User: The target is a YbjN domain-containing protein from Actinomycetaceae: MGWFTRRPRTRTAPAEDTVRPLSQERLTGILDAQGWHWVIDEDGDLGGNWEGNTFWFFLTGSDREVLQVQGALRDRLSLSELDALRLFIEDWHRDHYWPKCSYRVEEEDATVQLLASHTIDHEAGATDAQLLQQIRCALGTANQVFEAARETFALGGRTAD

The starting nanobody, numbered sequentially along its chain, is: QVQLAESGGGLVQAGGSLRLSCAASGRTFNNYFMGWFRQAPGKERDFVAGIDDGGDNTYYADSVKGRFTITRDNYKNTLYLQMDSLKPEDTAVYYCKGTNIFYFRSDGNKVWGQGTLVTVSS

Computed backbone of the complex, before any changes:
Amino acid sequence: MGWFTRRPRTRTAPAEDTVRPLSQERLTGILDAQGWHWVIDEDGDLGGNWEGNTFWFFLTGSDREVLQVQGALRDRLSLSELDALRLFIEDWHRDHYWPKCSYRVEEEDATVQLLASHTIDHEAGATDAQLLQQIRCALGTANQVFEAARETFALGGRTAD
Amino acid sequence: QVQLAESGGGLVQAGGSLRLSCAASGRTFNNYFMGWFRQAPGKERDFVAGIDDGGDNTYYADSVKGRFTITRDNYKNTLYLQMDSLKPEDTAVYYCKGTNIFYFRSDGNKVWGQGTLVTVSS
Repeated sequence: MGWFTRRPRTRTAPAEDTVRPLSQERLTGILDAQGWHWVIDEDGDLGGNWEGNTFWFFLTGSDREVLQVQGALRDRLSLSELDALRLFIEDWHRDHYWPKCSYRVEEEDATVQLLASHTIDHEAGATDAQLLQQIRCALGTANQVFEAARETFALGGRTAD
Repeated sequence: QVQLAESGGGLVQAGGSLRLSCAASGRTFNNYFMGWFRQAPGKERDFVAGIDDGGDNTYYADSVKGRFTITRDNYKNTLYLQMDSLKPEDTAVYYCKGTNIFYFRSDGNKVWGQGTLVTVSS
């Protein structure tokens, strides 16, 4: 029954992985090939959940040539921990090239969310293997800083002060 | 999308206890970071307590720490606020709020209930 919607997309694929422009359709195809679940939100943004944390994939730049993988740590900190979080981010950046860390304050909730970003300019396009490698690196390095933050702030099963 | 309805408000004497409920209907409750807020007459809406989507972490305003307890039951799609040692300054309309953790840029990732009134008399 029409459940093989992906068959037309793969029935004539060449043996070689070639350099091509980035697109959201290419990204979803790569995620599908890994068996990774994804969603498109109301704003049209591609995302999913990896190791309990939420990630989004943005294509930016004038020709949509820039891939940004944006992660958010599931556990929130209290706003009173913001200064300590800033120091944690500073220390991470001193000792690690990836990811770029930032934070988002939810003033209403008096919480703050740690964010991790991995941005690559693919001006000339990329192969599927190159994109997958970048996605794996982005997810892996983001989850590394997220685990370091969970340990540093004793997150998970606590009441934040 | 989730729809929220609060209940359990009422009149209670200072030092008493009250339990608020927030029933969620519609799609998946377990995709939401949930919170309780309150608005006293003439004041802005203030944060009271929050709880993550799995119930692993809780968050409290300083004014309610040790007196209020937020919990959730993802099987019953219900958020709770146990309020103990109530004080007259706890008098307010209490609202539940949900924030969908899978939506990054949309203000539509937040939903509010209609509120339930809590009055604490001396």

Reply: All structures and binding outcomes here are computed predictions, not measurements.

User: Binder Y59 in CDR2 rests against target R76, T111 and A160 and hydrogen-bonds to R76's backbone. Would Y59W make a poorer binder?

Reply: Yes, a poorer one is predicted, with no reliable pose. Tryptophan is bulkier and lacks the hydroxyl, so it may fit this niche badly.

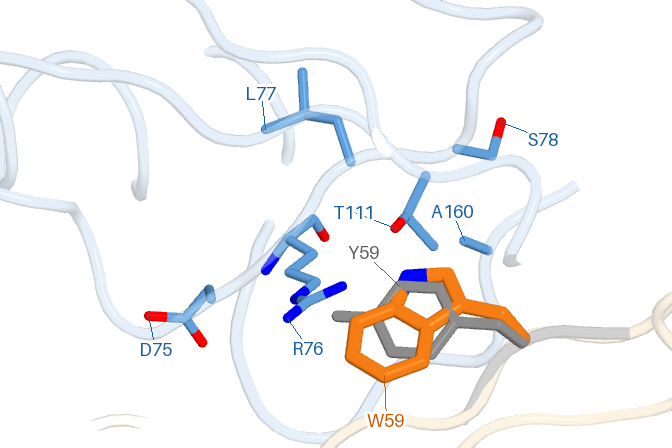
Y59W is laid onto the parent's pose, with the old side chain gray, the new orange, and target residues including R76, T111 and A160 blue. Here and below, any dashes link polar atoms that lie close in one sampled model; the description keeps to bonds found in a majority of the models.

User: Binder S106 in CDR3 makes a backbone hydrogen bond to target D43. Will the target be bound less tightly after S106P?

Reply: Yes, less tightly, the prediction says, and the pose is uncertain. Proline lacks an amide hydrogen and restricts the backbone, which could break that bond.

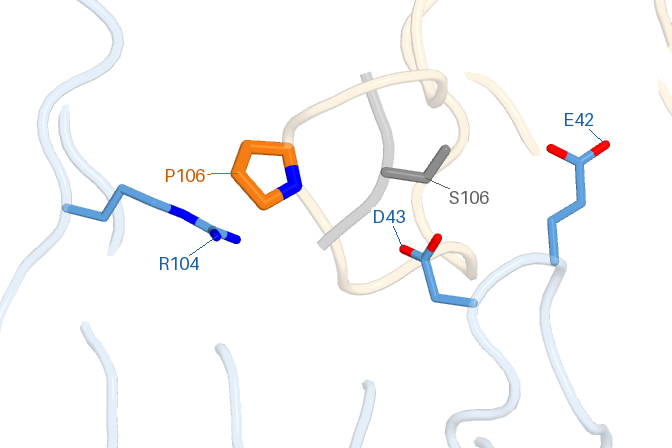
S106P is laid onto the parent's pose near target E42, D43 and R104.

User: Binder F104 in CDR3 nestles among target W56, F58, Q70 and R104. Does F104L improve recognition?

Reply: No, predicted recognition worsens, without a dependable pose. Leucine stays hydrophobic, but this aromatic patch probably prefers a flat ring.

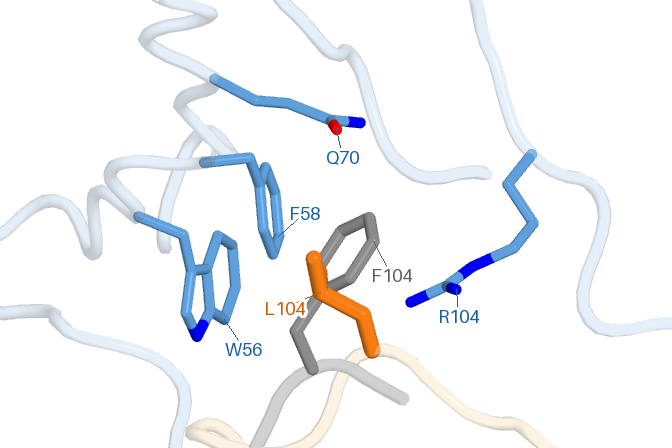
F104L appears with target W56, F58, Q70 and R104.

User: Binder F33 in CDR1 leans on target R76. Up, down or flat: how does F33V affect binding?

Reply: Down, as modelled, with no clear placement. Valine may be too short to replace a ring lying against arginine.

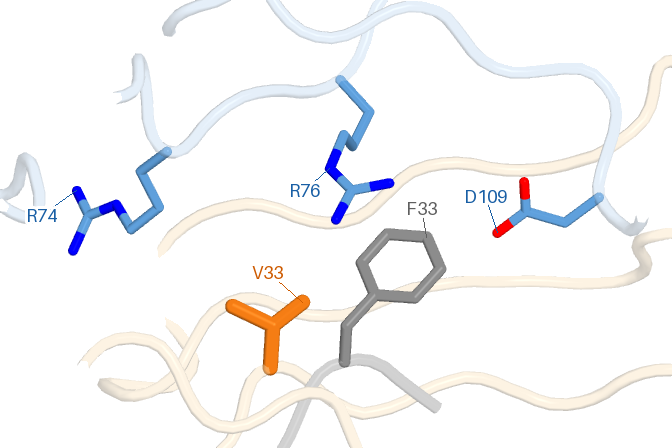
F33V is shown beside target R74, R76 and D109.

User: Binder N109 in CDR3 has no consistent target contact. Does N109R impair binding?

Reply: No, it improves predicted binding, and this variant becomes the parent. The arginine forms a salt bridge with target E106, apparently outweighing repulsion from target R76 and R104. Binder K110 also pairs with target E108, and binder D56 gains a backbone hydrogen bond with target R158.

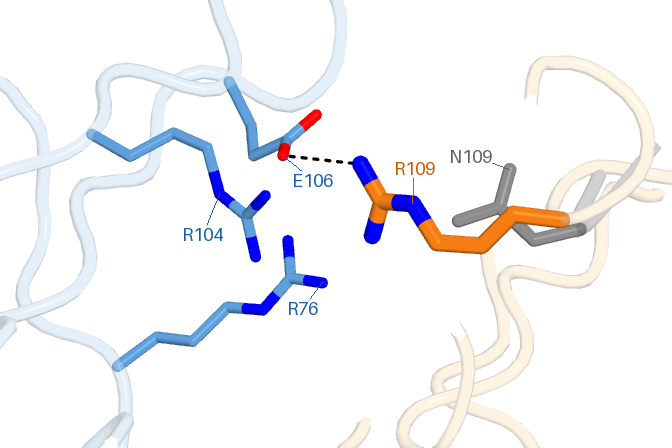
N109R appears with target R76, R104 and E106.

User: Binder Y59 touches target R76, T111 and A160, while binder F104 occupies the aromatic patch. Would Y59W+F104Y make a poorer binder?

Reply: Yes, a far poorer one is predicted, with no trustworthy pose. Y59W already hurt alone and may be responsible, but the effect of F104Y cannot be separated out.

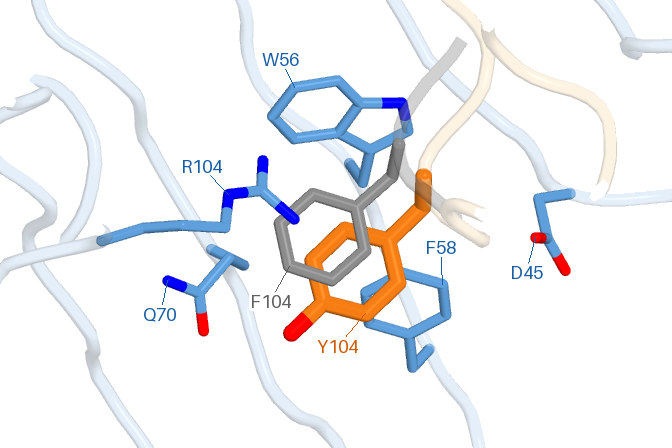
F104Y is shown among target D45, W56, F58, Q70 and R104.

User: Binder F104 and S106 make backbone hydrogen bonds to target R104 and D43, respectively. Will F104P+S106P loosen binding?

Reply: Yes, modelled binding is much looser and the pose unresolved. Two prolines probably distort CDR3, besides removing the ring from the aromatic patch.

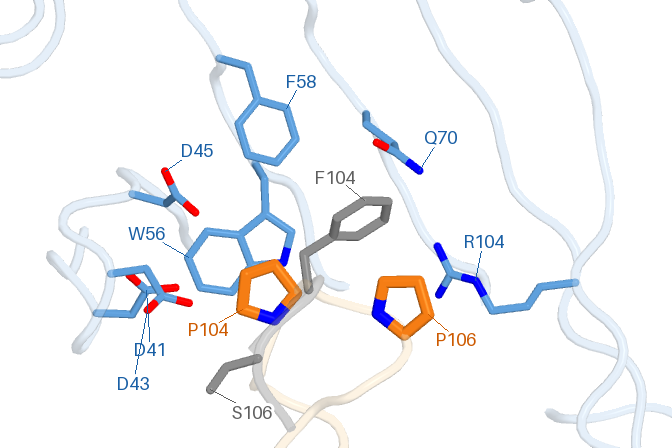
F104P+S106P appears with target D43, W56, F58 and R104.

User: Binder F33 meets target R76, and binder N57 in CDR2 hydrogen-bonds to target D75 and the backbone of G156, G157 and R158. Does F33Y+N57A improve recognition?

Reply: No, predicted recognition worsens greatly, leaving no reliable pose. Alanine cannot make asparagine's side-chain bonds, though the added hydroxyl at binder position 33 could also contribute.

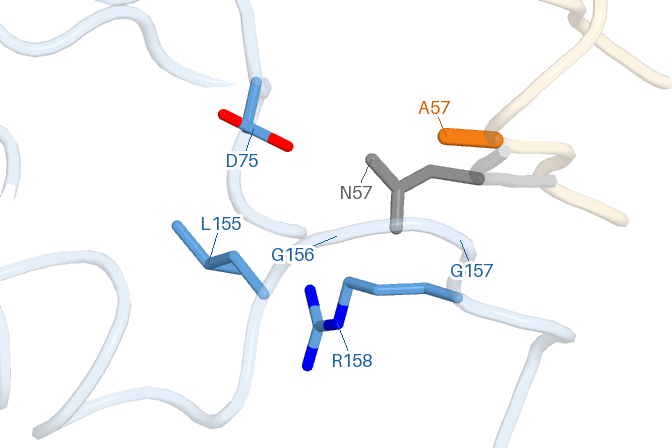
N57A is shown with target D75, G156, G157 and R158.

User: Binder N57 holds that polar network and F104 the aromatic patch. Up, down or flat for N57S+F104L?

Reply: Sharply down in the prediction, with placement uncertain. F104L was unfavorable alone, and serine may be too short to maintain the network.

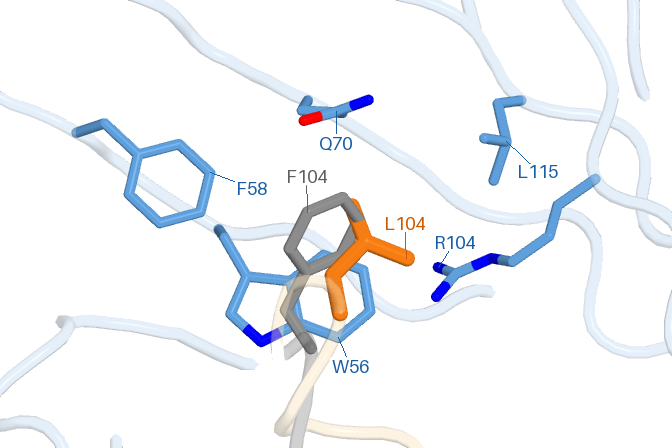
F104L appears amid target W56, F58, Q70, R104 and L115.

User: Binder G54 in CDR2 grazes target R74, and binder F104 contacts target W56, F58, Q70 and R104. Does G54I+F104Y impair binding?

Reply: No, computed binding improves, and both swaps enter the parent. Isoleucine lies against target R74. Tyrosine keeps target W56, F58 and Q70, and the backbone bond to R104, though not the packing there. Binder F47 loses target A110. Added packing beside R74, with an aromatic ring still in the patch, may explain the gain, but neither swap is isolated.

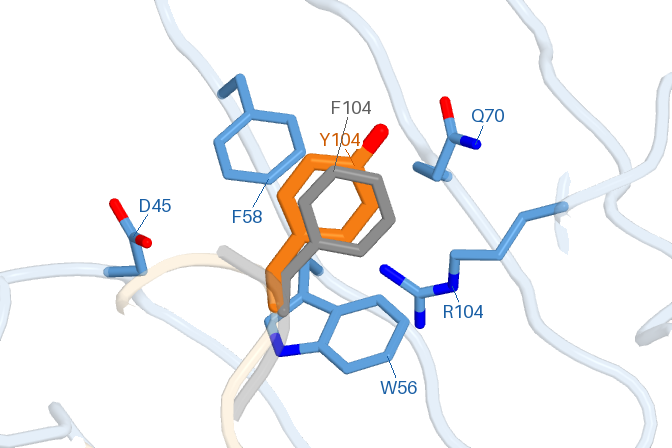
F104Y is drawn with target D45, W56, F58, Q70 and R104.

User: Binder F33 still rests on target R76. Suppose F33D were present: would the binder be poorer?

Reply: Yes, far poorer by prediction, with no settled pose. Aspartate might pair with arginine, but it gives up the ring's broad surface and may be repelled by nearby target D109.

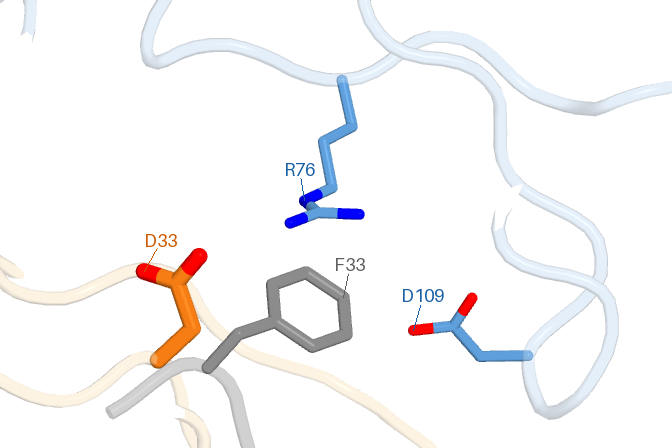
F33D appears beside target R76 and D109.

User: Binder D52 in CDR2 pairs with target R74, close to the like-charged D75. Binder F102 in CDR3 touches target T54 and makes a backbone bond to W56. Will the target be bound less tightly after D52M+F102G?

Reply: Yes, much less tightly as modelled, and no pose is dependable. The lost salt bridge, the lost ring or a floppier CDR3 could each be to blame.

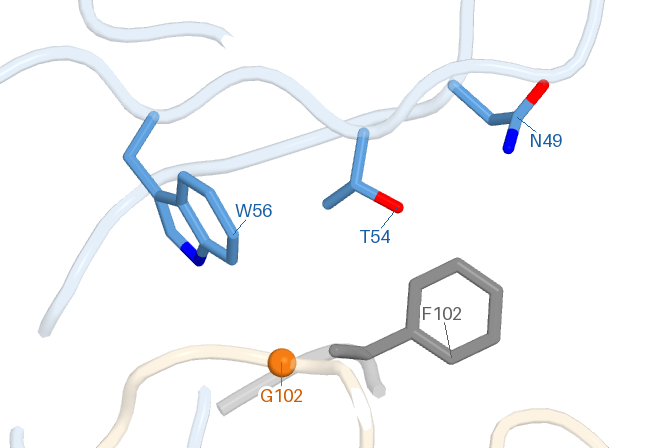
F102G is laid onto the parent's pose near target N49, T54 and W56.

User: Binder I54 lies against target R74, and binder F102 against target T54. Does I54N+F102Y improve recognition?

Reply: No, predicted recognition worsens. Asparagine hydrogen-bonds to target R74, while tyrosine keeps phenylalanine's contacts. Target R158's backbone loses its bond with binder D56 and gains one with binder N57. Nonpolar packing may serve better at binder position 54, though the paired swaps leave that unsettled.

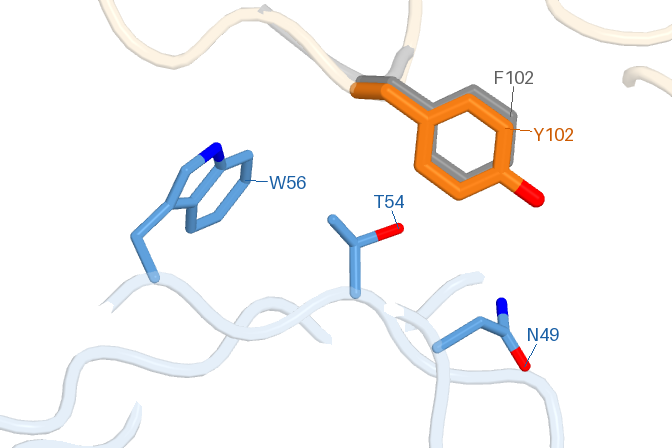
F102Y appears with target N49, T54 and W56.

User: Binder Y103 in CDR3 contacts target D41 and E42, hydrogen-bonding to the latter. Up, down or flat for Y103S?

Reply: About flat in the prediction, so the parent stays. Serine only brushes target D41, D43 and W56, but binder D53 gains packing with target R74, and binder F102 with target N49. These gains may compensate, or the tyrosine may contribute little.

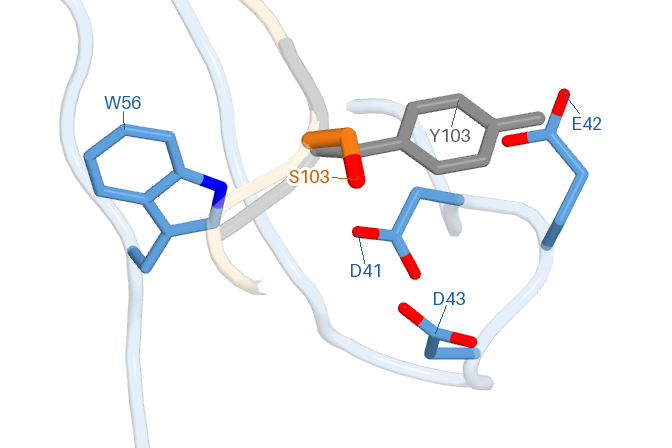
Y103S is shown with target D41, E42, D43 and W56.

User: In this parent, binder N57 bonds to target D75 and G156's backbone, and binder K110 in CDR3 pairs with target E106. Does N57Q+K110H impair binding?

Reply: Yes, predicted binding is severely impaired. Glutamine rests on target R158 without those hydrogen bonds, histidine scarcely reaches target E106, and binder D56 loses its backbone bond with target R158. Glutamine is probably too long and histidine too weakly charged, but their shares of the loss are unknown.

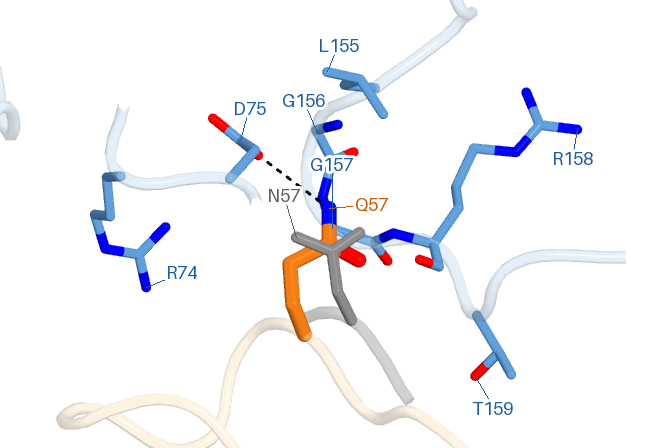
N57Q appears with target D75, G156, G157 and R158.

User: Binder D53 in CDR2 forms a salt bridge with target R74, and binder Y103 contacts target D41 and E42. Would D53N+Y103S make a poorer binder?

Reply: No, a better one is predicted, and it becomes the parent. Asparagine only skims target R74, as serine does target D41 and W56. Binder F102 spreads onto target V39, G48 and N49, while binder D56 loses its backbone bond with target R158.

Since Y103S alone was neutral, D53N appears to matter, by itself or in combination. Binder D52 and D56 already pair with target R74, so removing a third acid may ease repulsion within CDR2.

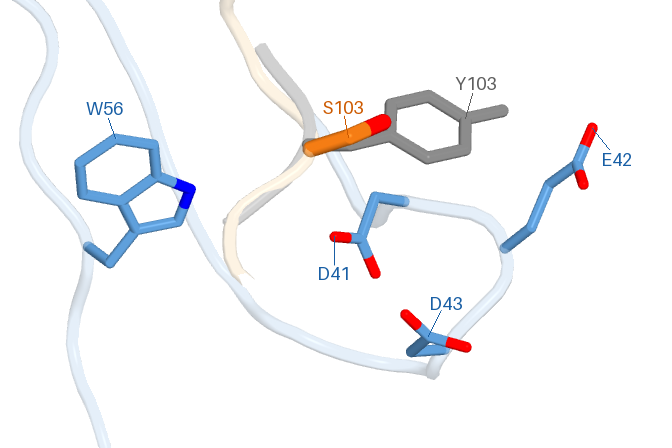
Y103S is drawn beside target D41, E42, D43 and W56.

User: Which design is best overall?

Reply: The one carrying D53N+G54I+Y103S+F104Y+N109R, predicted to bind far better than the start, with a confidently modelled interface: QVQLAESGGGLVQAGGSLRLSCAASGRTFNNYFMGWFRQAPGKERDFVAGIDNIGDNTYYADSVKGRFTITRDNYKNTLYLQMDSLKPEDTAVYYCKGTNIFSYRSDGRKVWGQGTLVTVSS

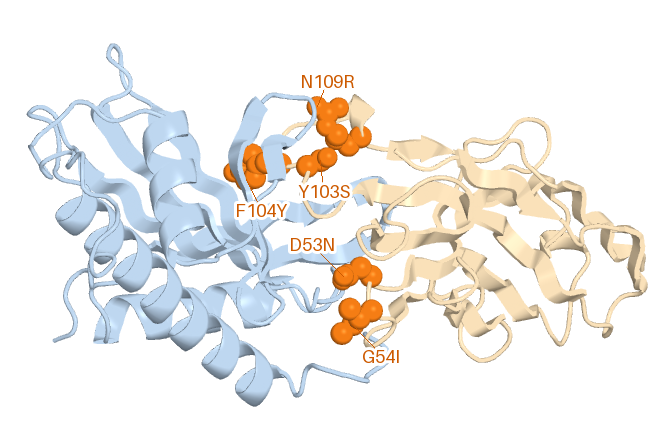
The whole complex shows the target in pale blue, the binder in pale orange and the changed side chains as orange spheres.

User: What does this target want from a binder?

Reply: Around target R74, D75 and R76, the predictions favor phenylalanine at binder position 33 and tyrosine at 59. Paired swaps also suggest asparagine at 57, nonpolar bulk at 54 and a neutral residue at 53, with the acid at 52 kept. Binder D56 and T58 hold the target's tail through backbone bonds, though neither was varied.

In CDR3, they favor aromatic rings at binder positions 102 and 104, near target T54, W56 and F58, while position 103 can be small. Positive side chains suit binder positions 109 and 110, although their acidic partners shift between models. In the best design, binder R109 pairs with target E42 and D43, and binder K110 with target E108.

The predictions disfavor removing the rings at binder positions 33 and 104, tryptophan at 59 and proline at 106. Shortening or lengthening binder N57 also looks risky, though that evidence comes only from combined swaps.